# Nanobody mutations at the surface of a Halobellus Amphi-Trp protein

This site on an Amphi-Trp domain-containing protein from Halobellus poses a mixed chemical problem. Arginines and glutamates, which are costly to take out of water without a polar partner, share the surface with proline rings, which offer small nonpolar patches. A binder, here a 116-residue nanobody, has to accommodate both in one pose.

Target sequence: MVAGDNGGADSTPEKDERPDADATSPTRIRSLAVTTTDVVDALEARVRRQRRIVLRVTPPFSGRMRARIHDAGVVDEADTEAGADHDAGHSAASPLSLPPERFVDAPPAYPTVDETEDELRASATTYTRERHQNRHREAVEAWREAVRERLVDSVTIPTETGPHTITVSYLS

Starting nanobody: EVQLVESGGGLVQAGGSLRLSCAASGSISSAKEMGWYRQAPGKQRVVVASIFRSGSADYSNSVKGRFTISRDNAKNTVYLQMNSLKPEDTAVYYCWLLDSSNAFYWGQGTQVTVSS

Predicted starting complex, target first:
Amino acid sequence: MVAGDNGGADSTPEKDERPDADATSPTRIRSLAVTTTDVVDALEARVRRQRRIVLRVTPPFSGRMRARIHDAGVVDEADTEAGADHDAGHSAASPLSLPPERFVDAPPAYPTVDETEDELRASATTYTRERHQNRHREAVEAWREAVRERLVDSVTIPTETGPHTITVSYLS
Amino acid sequence: EVQLVESGGGLVQAGGSLRLSCAASGSISSAKEMGWYRQAPGKQRVVVASIFRSGSADYSNSVKGRFTISRDNAKNTVYLQMNSLKPEDTAVYYCWLLDSSNAFYWGQGTQVTVSS
């Protein structure tokens, strides 16, 4: 059921709770939807030292938002207009860039090609390039599964007013 | 409960370098993330850099290529090497830590002033 609005007429806690919160503030976000695939793909891209891949949330912000994979090394119109590092004297909204590492608890080390080659050469099986490629693919797939098993239910981000915790929902 | 103490701030001419240190009162090896944010007079706090348990690091666009974050788990310390400093980098710099329980800690800050 839709949560009813707070009808309290004169409950003045230590600060006003008027619902005029600035839609440019990430503290408005209470829950964040993201696909499991986007999180795993973003983390893989970062551990392989590819372009800076993040999960991005585009303002205006509200209680339920969607994050999606984004290459932070590419400047686009939303980034230019809002500015990811904007020096706000005035309320210009910036997209929120979320490192994928915040979504995974203690991810395992990413397999290297040298490791999978060494494992194949130490086995009884004769080394071939094709067998190495298959072994490495299997190691990467196992790594991706392990990451999926370690997805967290909430993330905490630093904001200008302090830490803010957001519940995460995964869209398979 | 973790306490964080920043040091290494000071006055430096534009183009110069400083290295900030953030000493933690306990082990940082299990922390999910540590980082730095800064606040210039009259402005909002902005994230500068962060580093994860894995050693992966993120930087804001304004400092990328000039600043380097690193962590030394044996010394329970996080560093921010700041090169090619600009007057726009003038701010109080705060270290922060996110533990495995999503508890967030930060220190009292260290002033960095970059003169032109």

All structures and outcomes here come from computed predictions, not from measurements. Numbering is sequential along each chain and does not follow an antibody scheme.

In the starting model, the nanobody's CDR1 and CDR2 loops face target Arg46, Arg52, Pro99, Glu101 and Arg102. CDR3 and nearby framework residues meet the target stretch from Ser154 to Pro163. Each candidate is made from, and compared with, the baseline, meaning the best design so far.

## 1. L98F

Swapped into the baseline, the CDR3 mutation L98F boosts predicted binding. Binder Leu98 touches only target Thr156, whereas Phe98 also reaches Ile157 and Pro158 in a shifted pose. The broad ring plausibly covers more of this largely nonpolar stretch. L98F is carried forward.

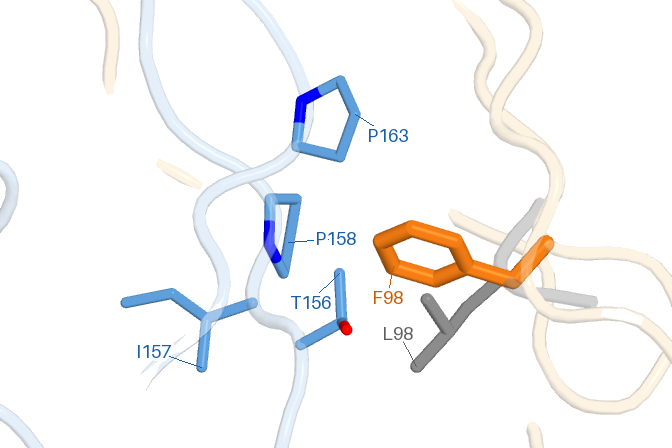
L98F beside target Thr156, Ile157, Pro158 and Pro163, with the old side chain in gray, the new one in orange and target residues in blue. Only one of the repeated predictions is pictured each time, with dashes for its possible hydrogen bonds; the text goes by what most predictions agree on, which may be fewer bonds.

## 2. F52W

With F52W in CDR2, the binder is expected to bind much less tightly. Binder Phe52 rests against target Pro99, Glu101 and Arg102, but the tryptophan variant cannot be placed reliably. The larger indole may not fit the space that a phenyl ring occupies. Phe52 stays.

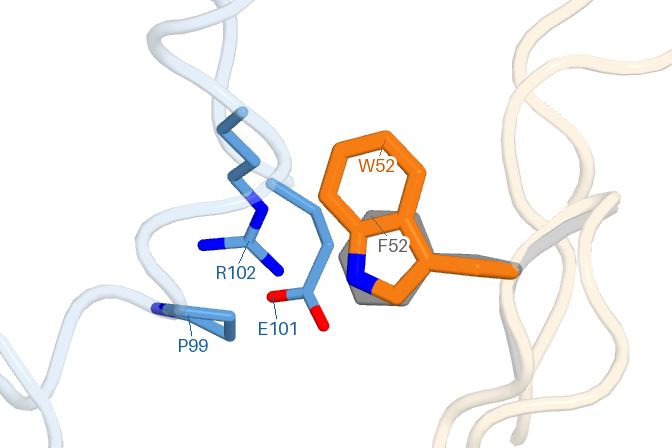
F52W laid onto the earlier design's pose, with target Pro99, Glu101 and Arg102.

## 3. F104L

For predicted binding, F104L in CDR3 is roughly neutral. Binder Phe104 contacts target Pro163, and Leu104 adds Pro158 and Gly162. The pose shifts, and binder Lys64 gains a hydrogen bond to the backbone of target Ala72. These added contacts bring no clear advantage, so the baseline keeps Phe104.

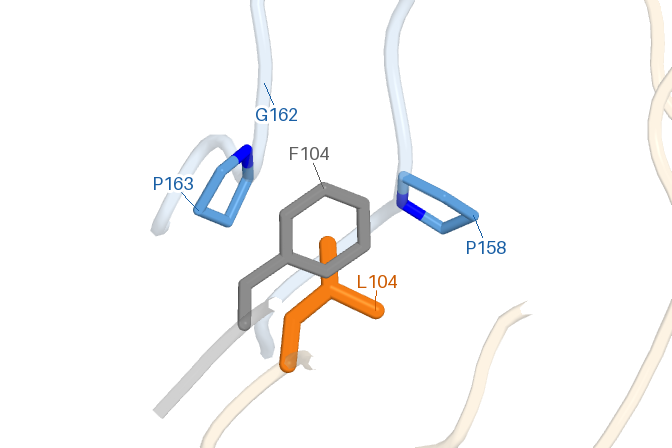
F104L with target Pro158, Gly162 and Pro163.

## 4. D58S

D58S, when placed in the baseline's CDR2, shifts predicted binding sharply for the worse. Binder Asp58 forms salt bridges with target Arg46 and Arg52 and lies against Pro99. With serine, no dependable pose emerges. A short, neutral side chain cannot balance the arginines' charge, which probably accounts for the loss. Asp58 is retained.

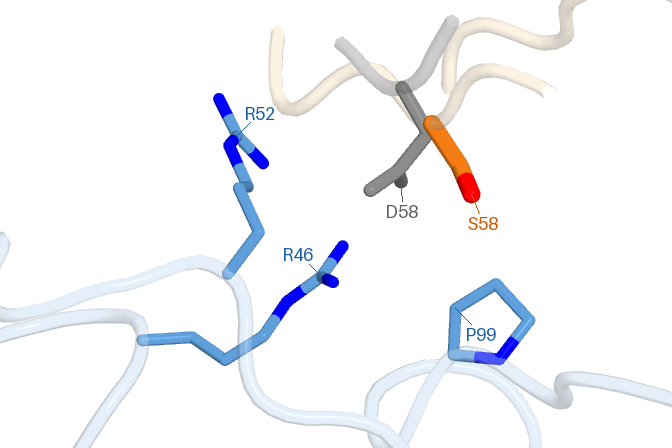
D58S with target Arg46, Arg52 and Pro99.

## 5. S54N and N102D

The predicted effect of S54N in CDR2 together with N102D in CDR3 is an increase in binding. Binder Ser54 has no lasting target contact, while the longer Asn54 hydrogen-bonds to target Glu101, whose carboxylate suits an amide donor. Binder Asn102 only grazes target Thr156, while Asp102 settles against it.

The pose also shifts, and either mutation or both could supply the gain. Both enter the baseline.

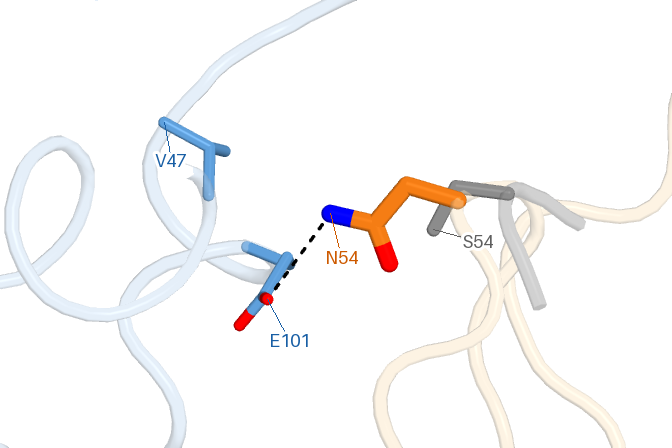
S54N with target Val47 and Glu101.

## 6. F98Y

The computed verdict on F98Y in CDR3 is greatly reduced binding. In the current baseline, binder Phe98 lies against target Thr156, Ile157, Pro158 and Pro163. The tyrosine variant has no trustworthy placement. Tyrosine adds only a hydroxyl, which may crowd this patch or be buried without a hydrogen-bond partner. The mutation is dropped.

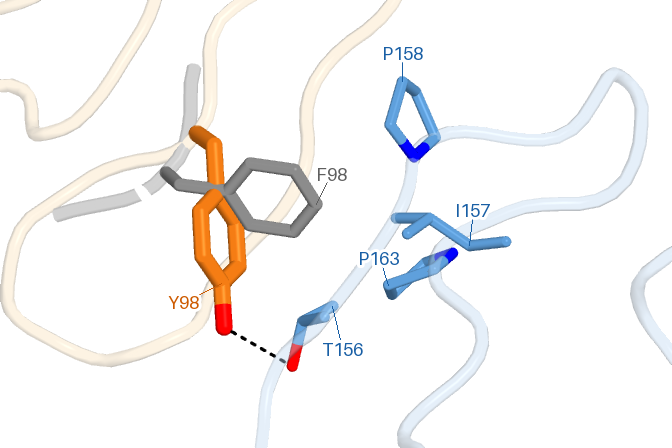
F98Y with target Thr156, Ile157, Pro158 and Pro163.

## 7. F98L

Introduced into the baseline, the reversion F98L strengthens predicted binding. Binder Leu98 keeps the contact with target Thr156 but gives up the ring's contacts with Ile157, Pro158 and Pro163. As the pose shifts, binder framework residue Trp106 comes to touch target Gly162.

The contacts alone do not explain why the preference seen in candidate 1 reverses. The binder now carries Asn54 and Asp102, so the better side chain at position 98 appears to depend on the surrounding sequence. Leu98 is carried forward.

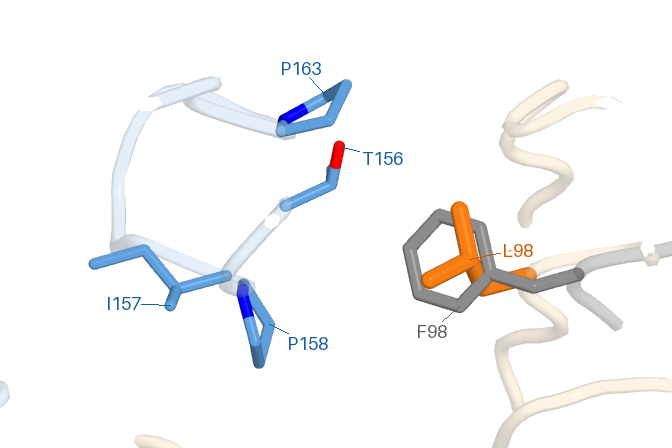
F98L with target Thr156, Ile157, Pro158 and Pro163.

## 8. S56A

With S56A in CDR2, the binder is expected to bind less tightly. Binder Ser56 both touches target Glu101 and hydrogen-bonds to it. Ala56 still touches the glutamate in a shifted pose, but has no hydroxyl to offer. The missing hydrogen bond is the likely cost, and Ser56 stays.

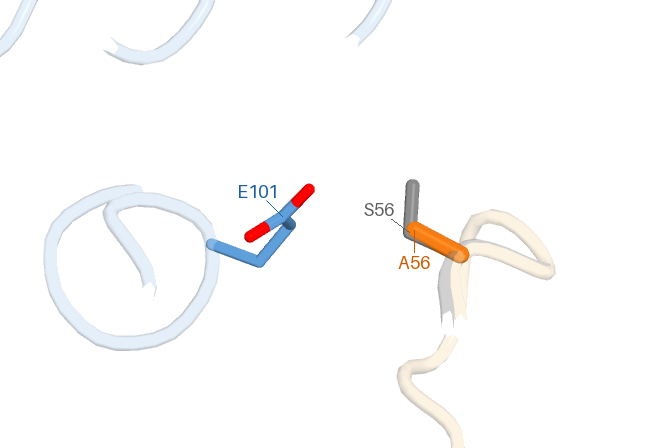
S56A with target Glu101, the old binder laid onto the new pose.

## 9. E33D, S56L and L98M

For predicted binding, the combination of E33D in CDR1, S56L in CDR2 and L98M in CDR3 is highly detrimental. In the baseline, binder Glu33 forms a salt bridge with target Arg102, binder Ser56 hydrogen-bonds to target Glu101, and binder Leu98 meets target Thr156. The variant's position on the target is uncertain.

Aspartate keeps the charge but shortens the reach, leucine cannot replace a hydroxyl, and methionine is more flexible than leucine. Any of these could contribute, and none is kept.

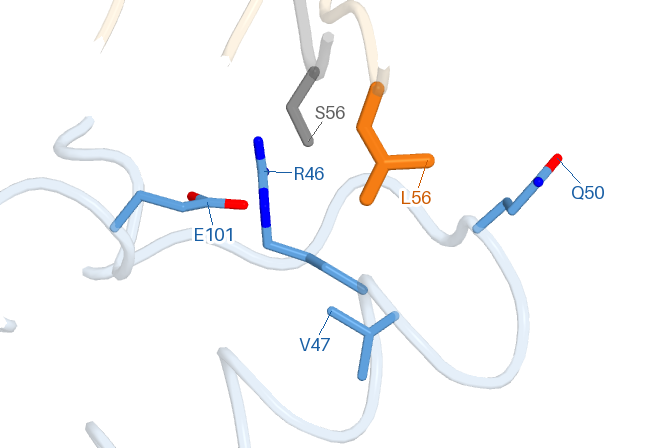
S56L with target Arg46, Val47, Gln50 and Glu101.

## 10. F104L

F104L, when placed in the current baseline, shifts predicted binding favorably. Binder Phe104 contacts target Pro158 and Pro163, and Leu104 adds Gly162. In the adjusted pose, binder Tyr37 hydrogen-bonds to the backbone of target Pro158. Target Arg46 gains a hydrogen bond from the backbone of binder Ala57 and packing from binder Asp58. Meanwhile, binder Val47 leaves target Pro158, and binder Trp106 leaves target Gly162.

The smaller side chain may let the whole interface seat better. The same mutation is about neutral in candidate 3, where binder positions 54, 98 and 102 differ, so its benefit seems to depend on context. Leu104 joins the baseline.

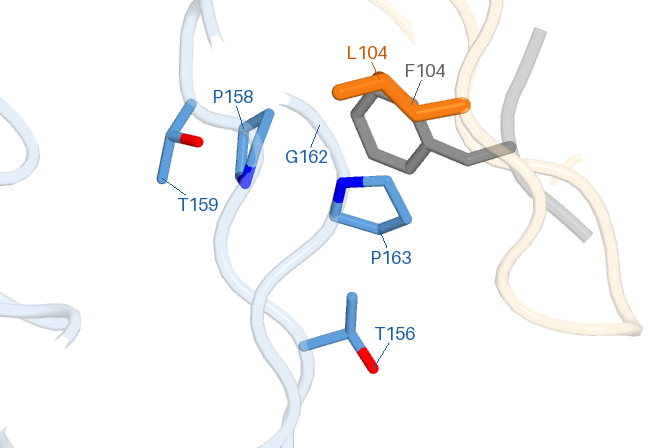
F104L with target Thr156, Pro158, Thr159, Gly162 and Pro163.

## 11. R53S, W96V and D99S

Predicted binding increases with R53S in CDR2 plus W96V and D99S in CDR3. Binder Arg53 has no stable target contact, and Ser53 just brushes target Ala106 and Pro107. Binder Trp96 rests on target Pro158, which Val96 scarcely reaches. Binder position 99 makes no consistent contact as either aspartate or serine.

The pose shifts, bringing binder Asn54 against target Pro107 and letting binder Trp106 hydrogen-bond to the backbone of target Thr159. Binder Tyr37 loses its hydrogen bond, and packing is lost between binder Phe52 and target Arg102 and between binder Ser56 and target Glu101. Trimming bulky side chains may permit a better fit, but no single mutation can be credited. All three are carried forward.

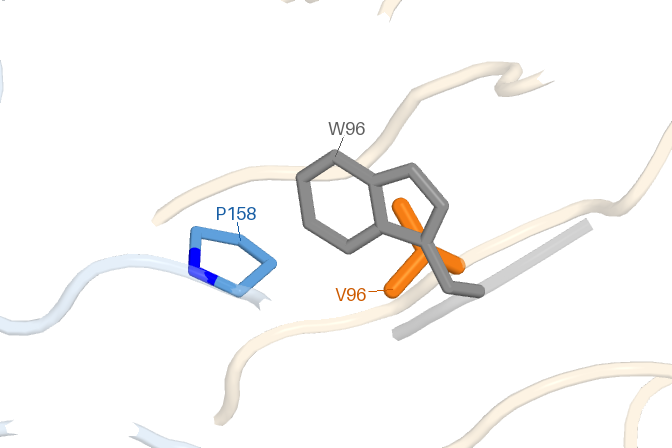
W96V with target Pro158.

## 12. S53H, D58N and L104F

The computed verdict on S53H and D58N in CDR2, with L104F in CDR3, is much weaker binding. The variant yields no reliable pose. In the baseline, binder Ser53 skims target Ala106 and Pro107, binder Asp58 pairs with target Arg46 and Arg52, and binder Leu104 covers target Pro158, Gly162 and Pro163.

Asparagine resembles aspartate in shape but lacks its charge, so weakened attraction to the arginines is a plausible cause, as with D58S. The added bulk at the other positions may also matter. The baseline is unchanged.

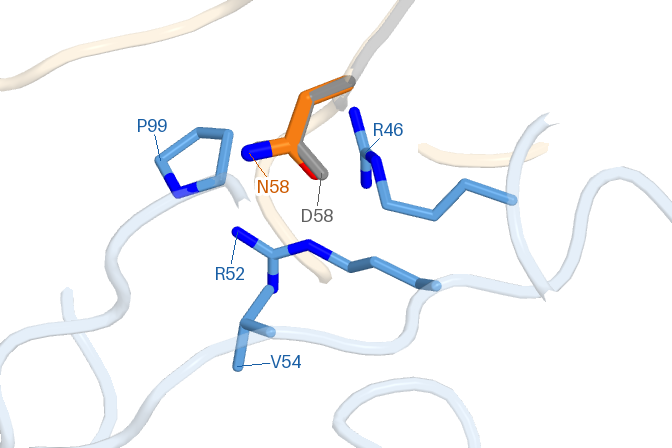
D58N laid onto the earlier design's pose, with target Arg46, Arg52, Val54 and Pro99.

## 13. S56R and L104I

Swapped into the baseline, S56R in CDR2 and L104I in CDR3 severely impair predicted binding. Binder Arg56 gives up serine's hydrogen bond to target Glu101, instead bonding to the backbone of target Arg46 and lying along Val47 and Gln50. Binder Ile104 keeps target Pro158 and Pro163 but misses Gly162. The pose shifts, and binder Trp106 loses its hold on target Thr159.

Arginine's length and isoleucine's branching near the backbone could each disturb the fit. Neither mutation is kept.

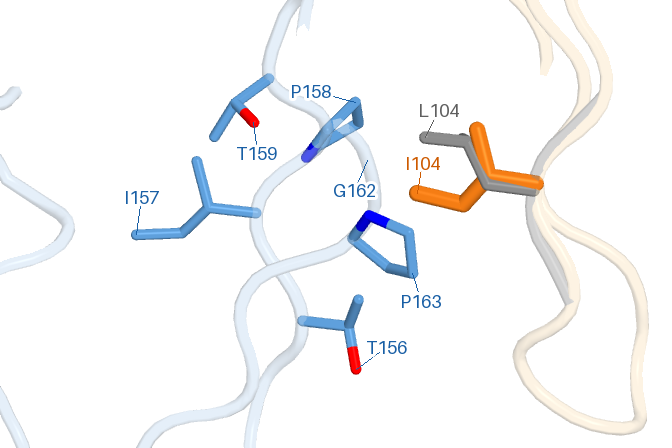
L104I with target Thr156, Ile157, Pro158, Thr159, Gly162 and Pro163.

## 14. E33L, F52Y and S53T

With E33L in CDR1 and F52Y and S53T in CDR2, the binder is expected to bind far less tightly. It adopts a different pose. The salt bridge from binder Glu33 to target Arg102 is gone, and Leu33 sits on target Thr156, Pro158 and Pro163. Binder Tyr52 meets target Arg102 in place of Pro99 and Glu101, while binder Thr53 loses serine's light contact with the target.

Removing the charge at position 33 may release an anchor that orients the binder, although this candidate does not isolate that effect. The mutations are discarded.

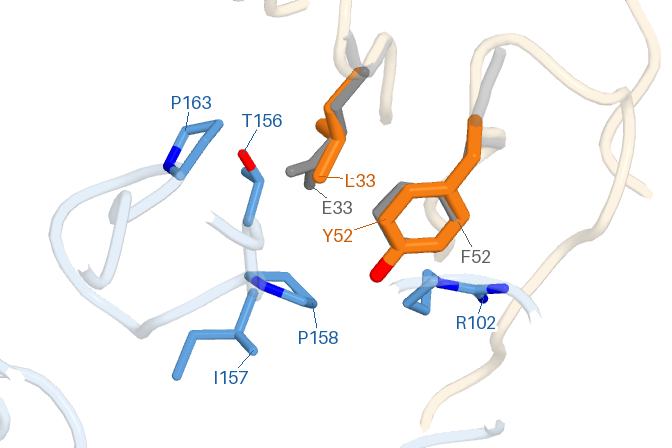
F52Y and E33L with target Arg102, Thr156, Ile157, Pro158 and Pro163, the old binder laid onto the new pose.

## 15. F52L and D102L

For predicted binding, F52L in CDR2 with D102L in CDR3 is strongly detrimental. In the baseline, binder Phe52 lies on target Pro99 and Glu101, and binder Asp102 touches and hydrogen-bonds to target Thr156. The variant cannot be positioned with confidence. Leucine offers neither the flat ring of Phe52 nor the acceptor oxygens of Asp102, and either loss could be responsible. Both baseline residues stay.

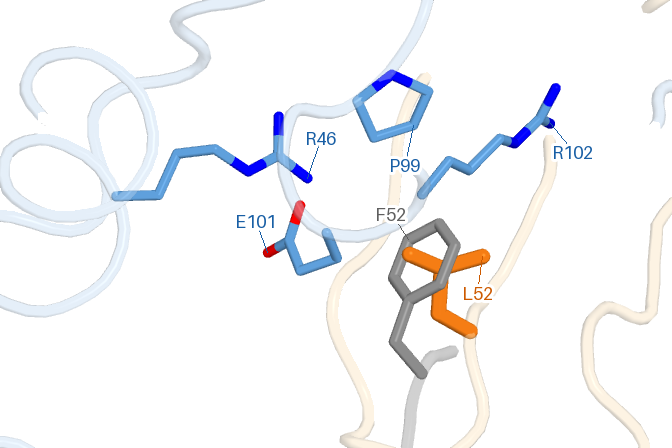
F52L with target Arg46, Pro99, Glu101 and Arg102.

## 16. E33Y, D58Q and L104K

E33Y in CDR1, D58Q in CDR2 and L104K in CDR3, when placed in the baseline, shift predicted binding unfavorably. In a different pose, binder position 33 trades its salt bridge with target Arg102 for contact with Thr156, Pro158 and Pro163. Binder Gln58 hydrogen-bonds to target Arg102 instead of pairing with Arg46 and Arg52. Of leucine's contacts, binder Lys104 retains only target Pro163.

The new arrangement apparently does not make up for the lost charge pairs and packing. These mutations are not carried forward.

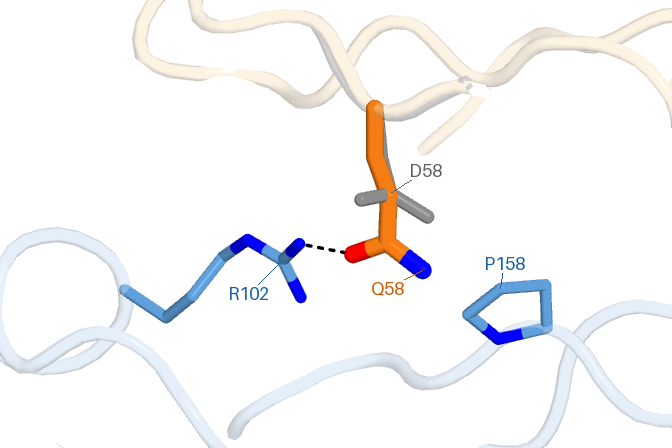
D58Q with target Arg102 and Pro158, the old binder laid onto the new pose.

## The resulting design

The overall best is candidate 11, which has a confidently modelled interface and is predicted to bind far better than the starting nanobody. It differs from the start by R53S, S54N, W96V, D99S, N102D and F104L.

Final sequence: EVQLVESGGGLVQAGGSLRLSCAASGSISSAKEMGWYRQAPGKQRVVVASIFSNGSADYSNSVKGRFTISRDNAKNTVYLQMNSLKPEDTAVYYCVLLSSSDALYWGQGTQVTVSS

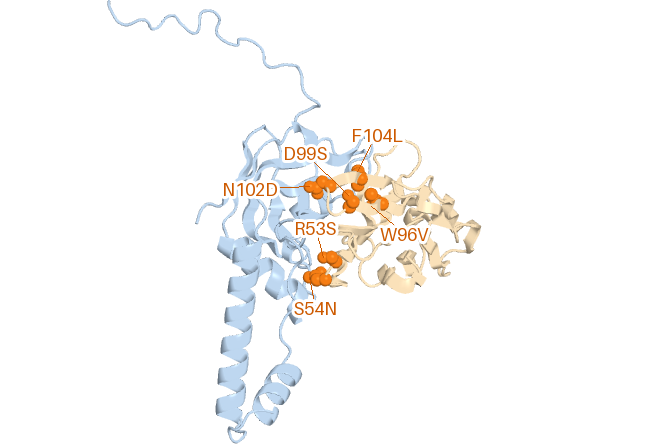
The whole final complex, with the target in pale blue, the binder in pale orange and side chains that differ from the start as orange spheres.

## What this target wants from a binder

On the charged part of the site, the predictions favor acidic side chains opposite the arginines: binder Asp58 for target Arg46 and Arg52, and binder Glu33 for target Arg102. The case for Glu33 is less direct, because it is only mutated alongside other residues. They also favor a small hydrogen-bond donor, binder Ser56, for target Glu101, and a phenyl ring, binder Phe52, against target Pro99 and Glu101.

Along target Thr156 to Pro163, the predictions favor medium-sized nonpolar side chains at binder positions 98 and 104, with leucine preferred at both in the final context. Binder framework residues complete this side: Tyr37 rests on target Pro158, Trp106 bonds to the backbone of target Thr159, and Arg45 pairs with target Glu160. Binder Asn54 and Asp102 are supported only as a pair, and Ser53, Val96 and Ser99 only as a group.

The predictions argue against removing the binder's charge at position 58 or its hydroxyl at 56, and against tryptophan at 52 or tyrosine at 98. They also caution against judging a mutation by added contact alone: at positions 98 and 104, the preferred side chain changes with the rest of the binder.